Designing a minibinder against a Streptococcus suis DUF6176 family protein

How does a small protein hold on to a surface that mixes greasy side chains with many acidic ones? Nonpolar groups are favorable to bury, while carboxylates give up their water reluctantly. That is the problem posed by this site on a DUF6176 family protein from Streptococcus suis.

Target sequence: MKLNVELSRFRVKEGKTVQVDEWMAFLNEHMEDTLLTLEGEKMYVETIFREVLDGREYLYWYSIQAEGGNEVEDSESYIDKKHLEYWEECIDPSYGMVDLEPQVIMIPKPIYETMEELDRQYDETFKK

Starting binder, 63 residues: MYSQFYMMLYLAAKEFDPDFYEELKEFIRETLRNRGLTREERKEAVKEFVRENNPDIYDIFYR

The two are predicted to dock like this:
């Protein structure tokens, strides 16, 4: 099994803090449907972090994903559609994105074996 | 959810060069359907496409 572990930083547009609050609340309030967006992608962990540093607001995406899942190019999920609307409203395109390099990846054996089992079962669930 | 890498590229292209955005969209669609590539290989292909065709947008990914 090949895992992709990623952490990326983005900057929030000036004055969009309330909209980010709404965005995070939306994802949390619709968690069951949000989690459904992850299954076909082999996304095992996706976490969004938020900080204010020197008067500017940043969002971080942390993820653990196995290779060979679907790449989302168009989604009928209302979660993904609303997520993209908030993204366009809140994220500063002139800042871009900063990919941070993983240095040490620590996954206890029972958890890693669960991910391996999910990876092995993917074809039975999502490939016909 | 949607990949942040591609969402950022779409957002930047739409904001700064809408004609390039249309070309980028078609290239990404084609690249994402390529089952012979890994996730990282697809990202690198898209980065190379952006670097060759719109260096100003490419520089966004260096910070």

All structures and binding outcomes here are computed predictions, and none has been measured. Each variant makes one change to the reference, the best design so far. Changed residues belong to the binder, and the partners they touch belong to the target.

1. What happens on changing methionine 1 to histidine? At the binder's tip, Met1 rests against Leu27 and His83, and its backbone hydrogen-bonds to Thr37 and Glu41. Result: Predicted affinity decreases. His1 hydrogen-bonds to Thr37 and reaches Glu46 but loses Leu27. A rigid polar ring probably fits less well than a flexible nonpolar chain.

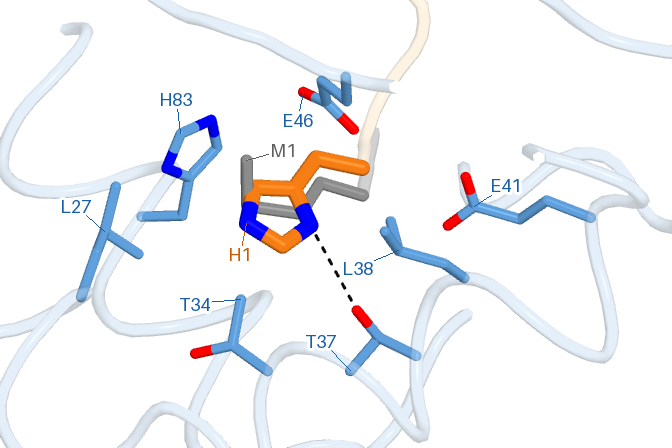
Methionine 1 to histidine, with the old side chain gray, the new one orange, and target residues including Leu27, Thr37, Glu41 and His83 blue. The close-ups each come from a single predicted structure, whose polar contacts are dashed; the description keeps to bonds found in a majority of the models.

2. What about glutamate 40 to lysine? Glu40, in the third helix, lies close to the target's Glu6, which is also negative. Result: The variant outperforms the reference in silico and replaces it. Lys40 only grazes Glu67, so relief of repulsion is a likelier cause than any bond of its own. Nearby, binder Arg39 gives up Glu6 and Gln65 and gains a hydrogen bond to the Glu41 backbone.

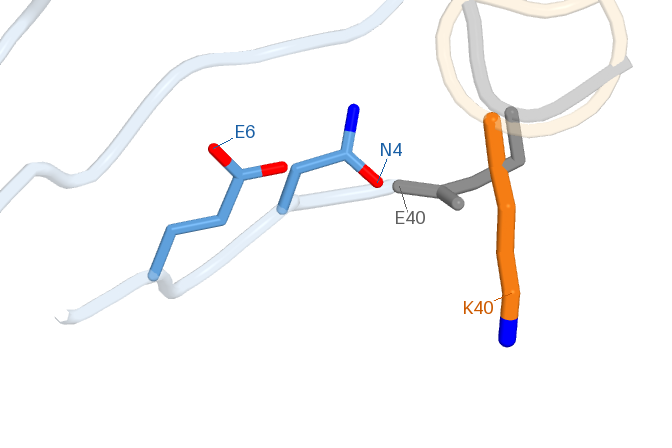
Glutamate 40 to lysine, with target Asn4 and Glu6.

3. How does phenylalanine 16 to tyrosine fare? Phe16, in the first helix, lies against Pro93 and Ser94. Result: Predicted affinity falls sharply. Tyr16 loses Pro93 and only brushes Ser94. The added hydroxyl may be hard to accommodate, though the contacts do not establish why.

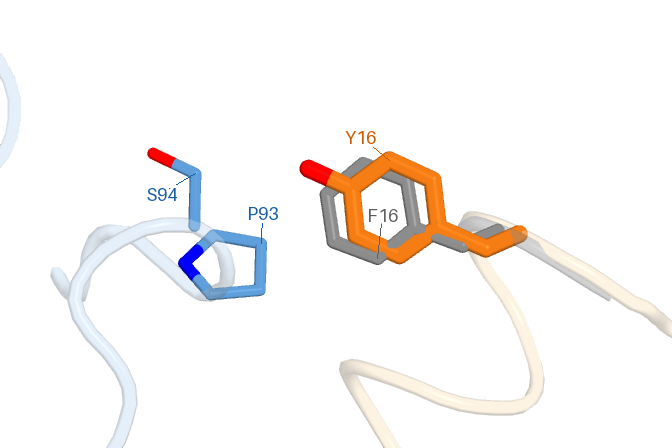
Phenylalanine 16 to tyrosine, with target Pro93 and Ser94.

4. What follows from methionine 1 to asparagine? In the current reference, Met1 touches His83 and bonds through its backbone to Thr37 and Glu41. Result: The variant scores far below the reference. Asn1 loses Thr37, and neighboring binder Tyr2 loses Ser75 and Asp80. A short polar side chain seems to seat the whole tip poorly.

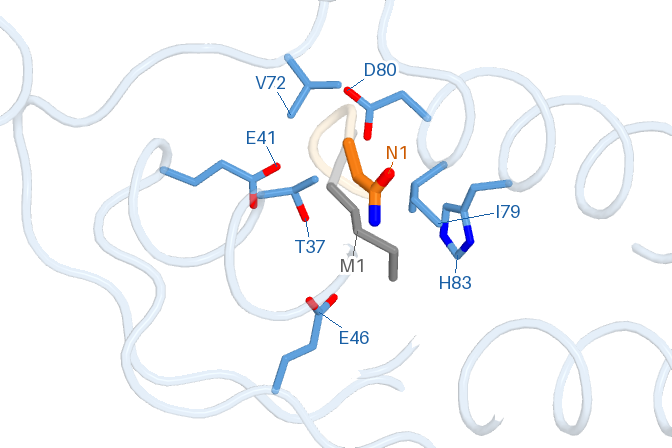
Methionine 1 to asparagine, with target Thr37, Glu41, Asp80 and His83.

5. What does leucine 11 to tyrosine do? Leu11, in the first helix, nestles among Trp87, Glu88, Ile91 and Pro93. Result: The change is predicted to be very harmful. Tyr11 hydrogen-bonds to Lys13 and the Glu88 backbone but loses Ile91, and binder Lys14 loses its salt bridge to Glu88. The new bonds apparently cannot make up for a poorer nonpolar fit.

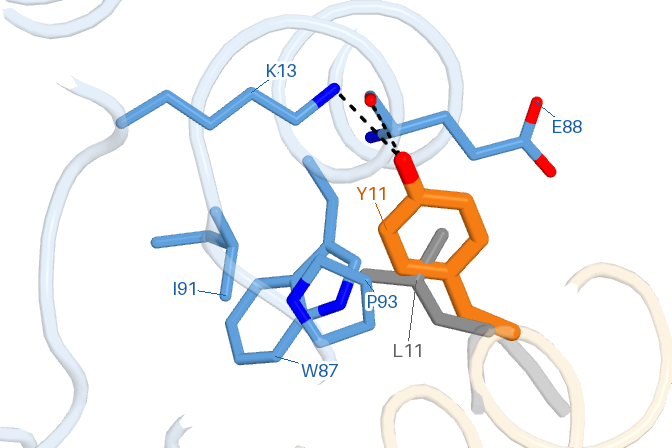
Leucine 11 to tyrosine, with target Lys13, Trp87, Glu88, Ile91 and Pro93.

6. And phenylalanine 16 to leucine? This puts a branched aliphatic group in place of the ring that meets Pro93 and Ser94. Result: Predicted affinity decreases greatly. Leu16 makes no lasting target contact, while binder Gln4, Met7 and Met8 each lose an interaction. The first helix may sit differently, but the cause is uncertain.

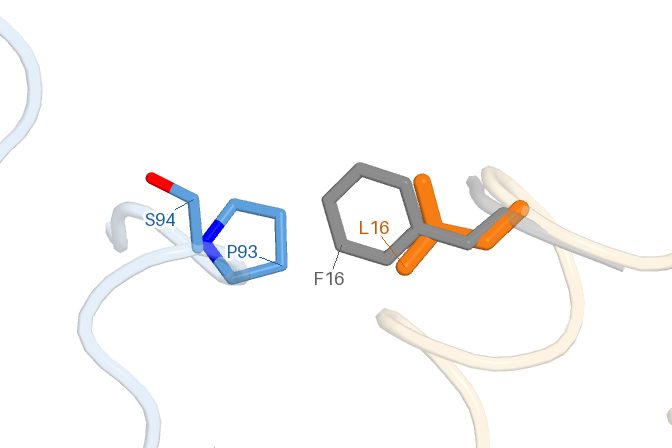
Phenylalanine 16 to leucine, with target Pro93 and Ser94.

7. What comes of arginine 39 to tryptophan? From the third helix, Arg39 forms a salt bridge with Glu71, lies along Gln65 and Glu67, and hydrogen-bonds to the backbones of Glu41, Gly69 and Asn70. Result: The variant underperforms in silico. Trp39 touches Asn4 and hydrogen-bonds to Glu6, but of the old interactions it keeps only a bond from its backbone to Glu67. A neutral ring probably cannot replace arginine's charge and fan of hydrogen-bond donors.

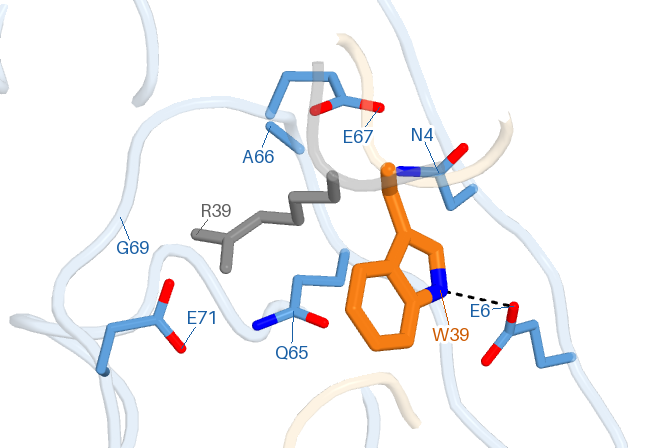
Arginine 39 to tryptophan, with target Asn4, Glu6, Glu67, Gly69 and Glu71.

8. Where does leucine 11 to lysine lead? Leu11 touches acidic Glu88 as well as nonpolar Trp87, Ile91 and Pro93. Result: The variant scores far below the reference. The model cannot place this binder reliably, so there are no new contacts to interpret. Burying a charge among nonpolar groups is a plausible cost.

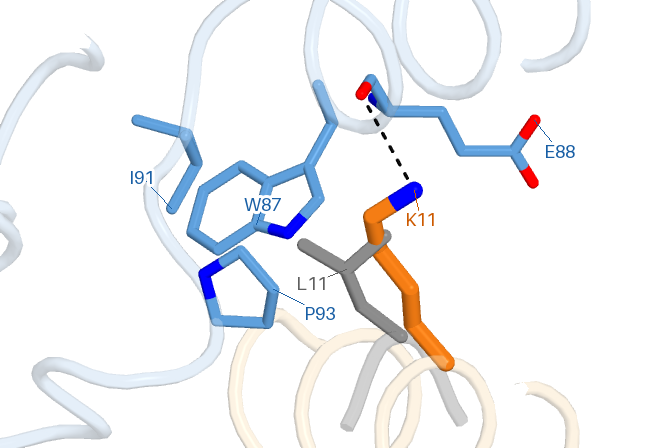
Leucine 11 to lysine, with target Trp87, Glu88, Ile91 and Pro93.

9. What should we expect from phenylalanine 16 to glycine? This removes the side chain that meets Pro93 and Ser94. Result: Predicted affinity is about unchanged, and the reference stays. Gly16 has no persistent target contact, while binder Ile60 gains a backbone hydrogen bond with Met97. The ring therefore seems dispensable, and losing its contacts cannot by itself explain the tyrosine and leucine outcomes.

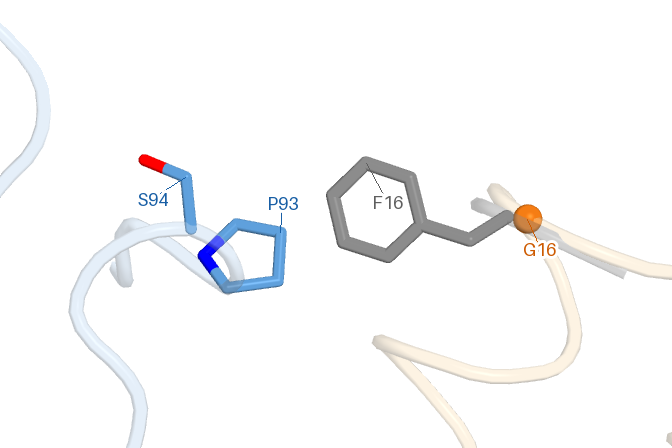
Phenylalanine 16 to glycine, with target Pro93 and Ser94.

10. What is the effect of arginine 33 to lysine? Arg33, in the second helix, forms a salt bridge with Glu73. Result: The change is predicted to be harmless, without benefit, and is not kept. Lys33 holds no steady partner, suggesting that the bridge contributes little or that positive charge nearby suffices.

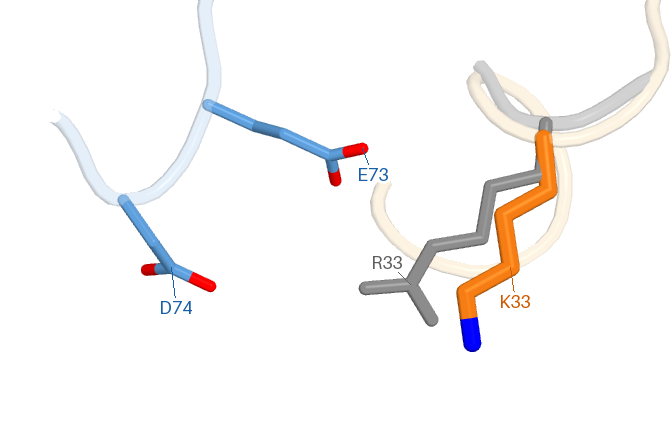
Arginine 33 to lysine, with target Glu73 and Asp74.

11. What about methionine 1 to alanine? Only a methyl group remains where Met1 touches His83 and bonds through its backbone to Thr37 and Glu41. Result: Predicted affinity falls steeply. Ala1 keeps His83 and Glu41 and adds a backbone bond to Glu46, but loses Thr37. As with asparagine, a short side chain probably leaves the site underfilled.

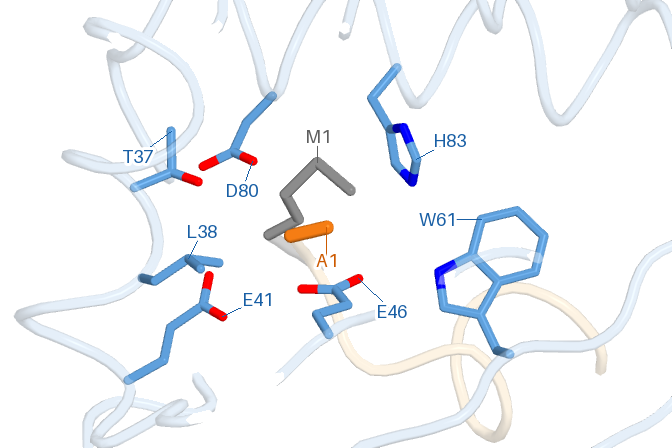
Methionine 1 to alanine, with target Thr37, Glu41, Glu46 and His83.

12. How does glutamine 4 to proline fare? Near the start of the first helix, Gln4 sits against Phe10, Trp61 and Trp87 and hydrogen-bonds to Trp61. Result: Predicted affinity rises, and this variant, which retains Lys40, becomes the reference. Pro4 gives up the hydrogen bond but touches the same aromatic rings, and binder Met1 now fits against Thr37, Glu46 and Ile79. Proline is often comfortable in a helix's first turn, and its nonpolar ring may suit these neighbors while steadying the tip.

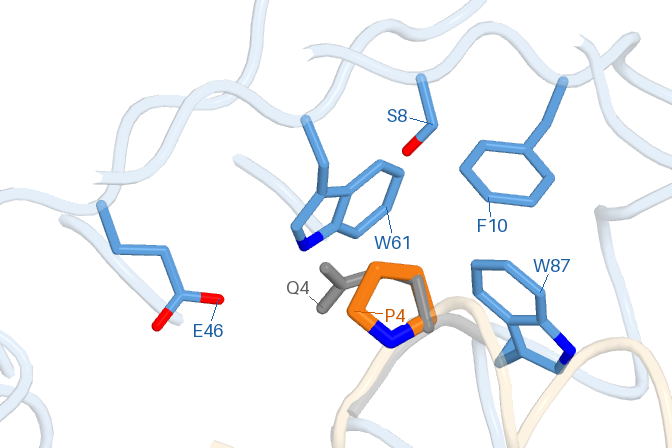
Glutamine 4 to proline, with target Phe10, Trp61 and Trp87.

13. With Pro4 in place, what does leucine 11 to tyrosine do? Leu11 still contacts Trp87, Glu88, Ile91 and Pro93. Result: The variant underperforms in silico, though by less than this change did earlier. Tyr11 loses Ile91 and Pro93, and binder Tyr62 loses Tyr95. Ile91 drops away in both settings, suggesting that the ring has the wrong shape for this spot.

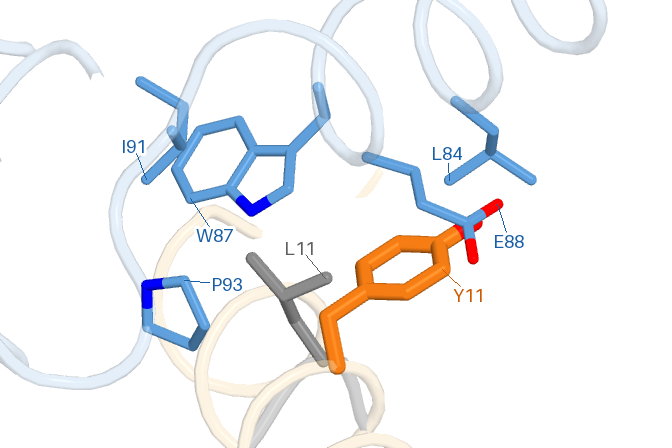
Leucine 11 to tyrosine in the Pro4 design, with target Trp87, Glu88, Ile91 and Pro93.

14. What follows from tyrosine 2 to isoleucine? In the opening loop, Tyr2 spans Val72, Glu73, Ser75, Asp80 and Leu84 and hydrogen-bonds to the Ser75 backbone. Result: Predicted affinity decreases markedly. Ile2 keeps only nonpolar Val72 and Leu84, and binder Met1 loses some of its hold on Thr37. Tyrosine's reach and hydroxyl may both matter, but this change removes them together.

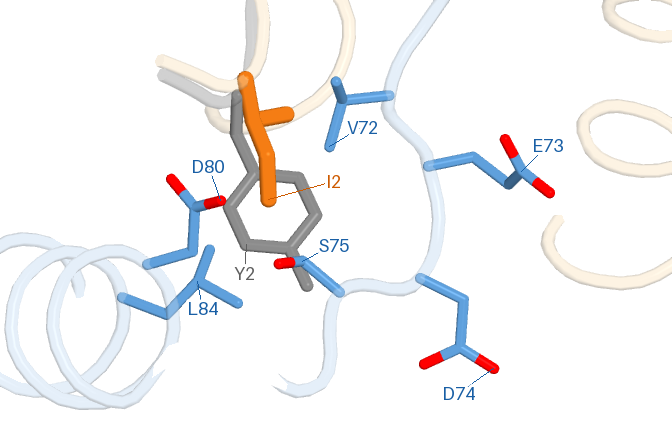
Tyrosine 2 to isoleucine, with target Val72, Glu73, Ser75, Asp80 and Leu84.

15. And methionine 8 to glutamine? Met8, in the first helix, lies among Phe10, Trp87, Pro93, Gly96 and Met97. Result: The variant scores about level with the reference, which stays. Gln8 loses Pro93 and Met97 but hydrogen-bonds to Trp87 and the backbones of Asp92 and Gly96. Those bonds plausibly offset the lost nonpolar contact.

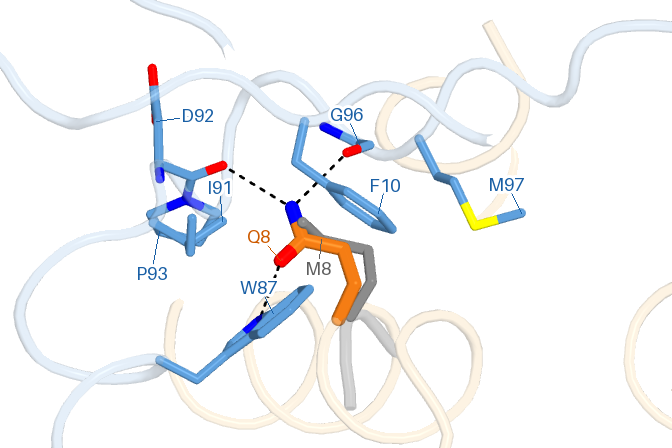
Methionine 8 to glutamine, with target Phe10, Trp87, Asp92, Pro93, Gly96 and Met97.

16. What comes of methionine 1 to leucine? Met1 now fits against Thr37, Glu46, Ile79 and His83, with backbone bonds to Thr37 and Glu41. Result: Predicted affinity falls. Leu1 retains backbone bonds to both but no longer rests against Thr37 or Ile79. Being nonpolar is apparently not enough, and methionine's unbranched length may matter too.

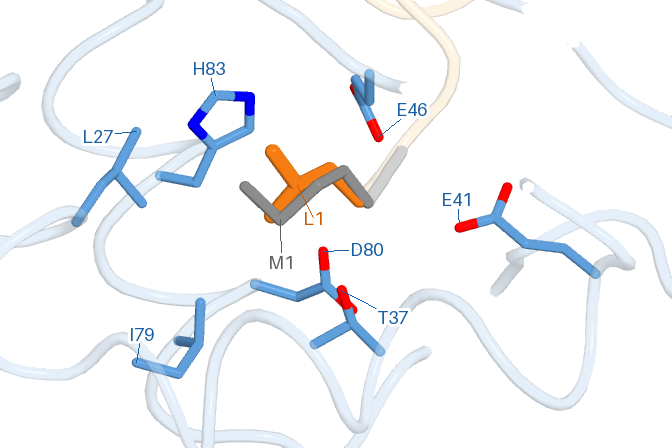
Methionine 1 to leucine, with target Thr37, Glu41, Glu46, Ile79 and His83.

17. What happens on changing phenylalanine 5 to tryptophan? Phe5, in the first helix, leans on Met97. Result: The change is predicted to be harmful. Trp5 keeps Met97 and adds a hydrogen bond to Asp99, but binder Met1 loses side-chain contact with Thr37 and Ile79. The larger ring may nudge the tip out of place.

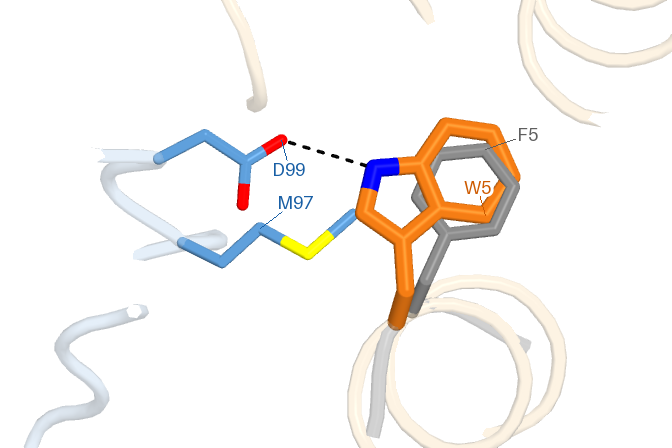
Phenylalanine 5 to tryptophan, with target Met97 and Asp99.

The best design is variant 12, which carries glutamate 40 to lysine and glutamine 4 to proline. It scores far above the starting binder in silico, and its interface is modelled with confidence.

Final binder: MYSPFYMMLYLAAKEFDPDFYEELKEFIRETLRNRGLTRKERKEAVKEFVRENNPDIYDIFYR

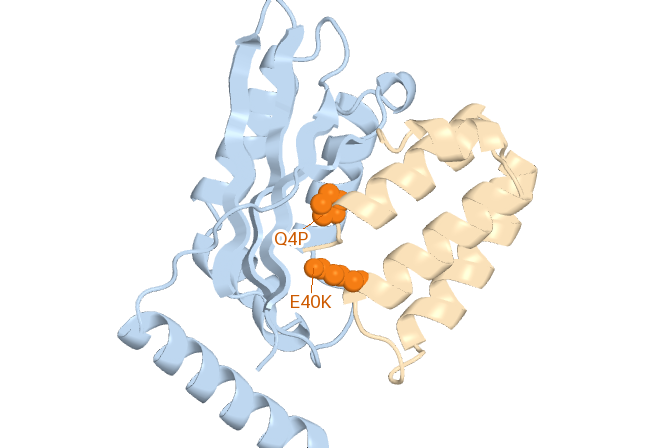
The whole final complex, with the target pale blue, the binder pale orange, and the side chains that differ from the start as orange spheres.

What, then, does this target want? The predictions favor an interface carried by the binder's tip and first helix: long, flexible Met1 beside the target's Thr37 and His83, Tyr2 reaching Ser75, compact Pro4 against the aromatic cluster, and Leu11 between Trp87 and Ile91. Position 5 prefers phenylalanine to tryptophan, while position 8 accepts methionine or glutamine. Facing the target's acidic stretch, the predictions favor arginine at position 39 and lysine over glutamate at 40, with either basic residue tolerated at 33.

They argue against negative charge near the target's Glu6, short side chains at binder position 1, and tyrosine or lysine at 11. Position 16 tolerates phenylalanine or glycine but not tyrosine or leucine, for reasons that remain unclear. At positions 1, 5 and 11, a new hydrogen bond is not predicted to repay the loss of a close fit.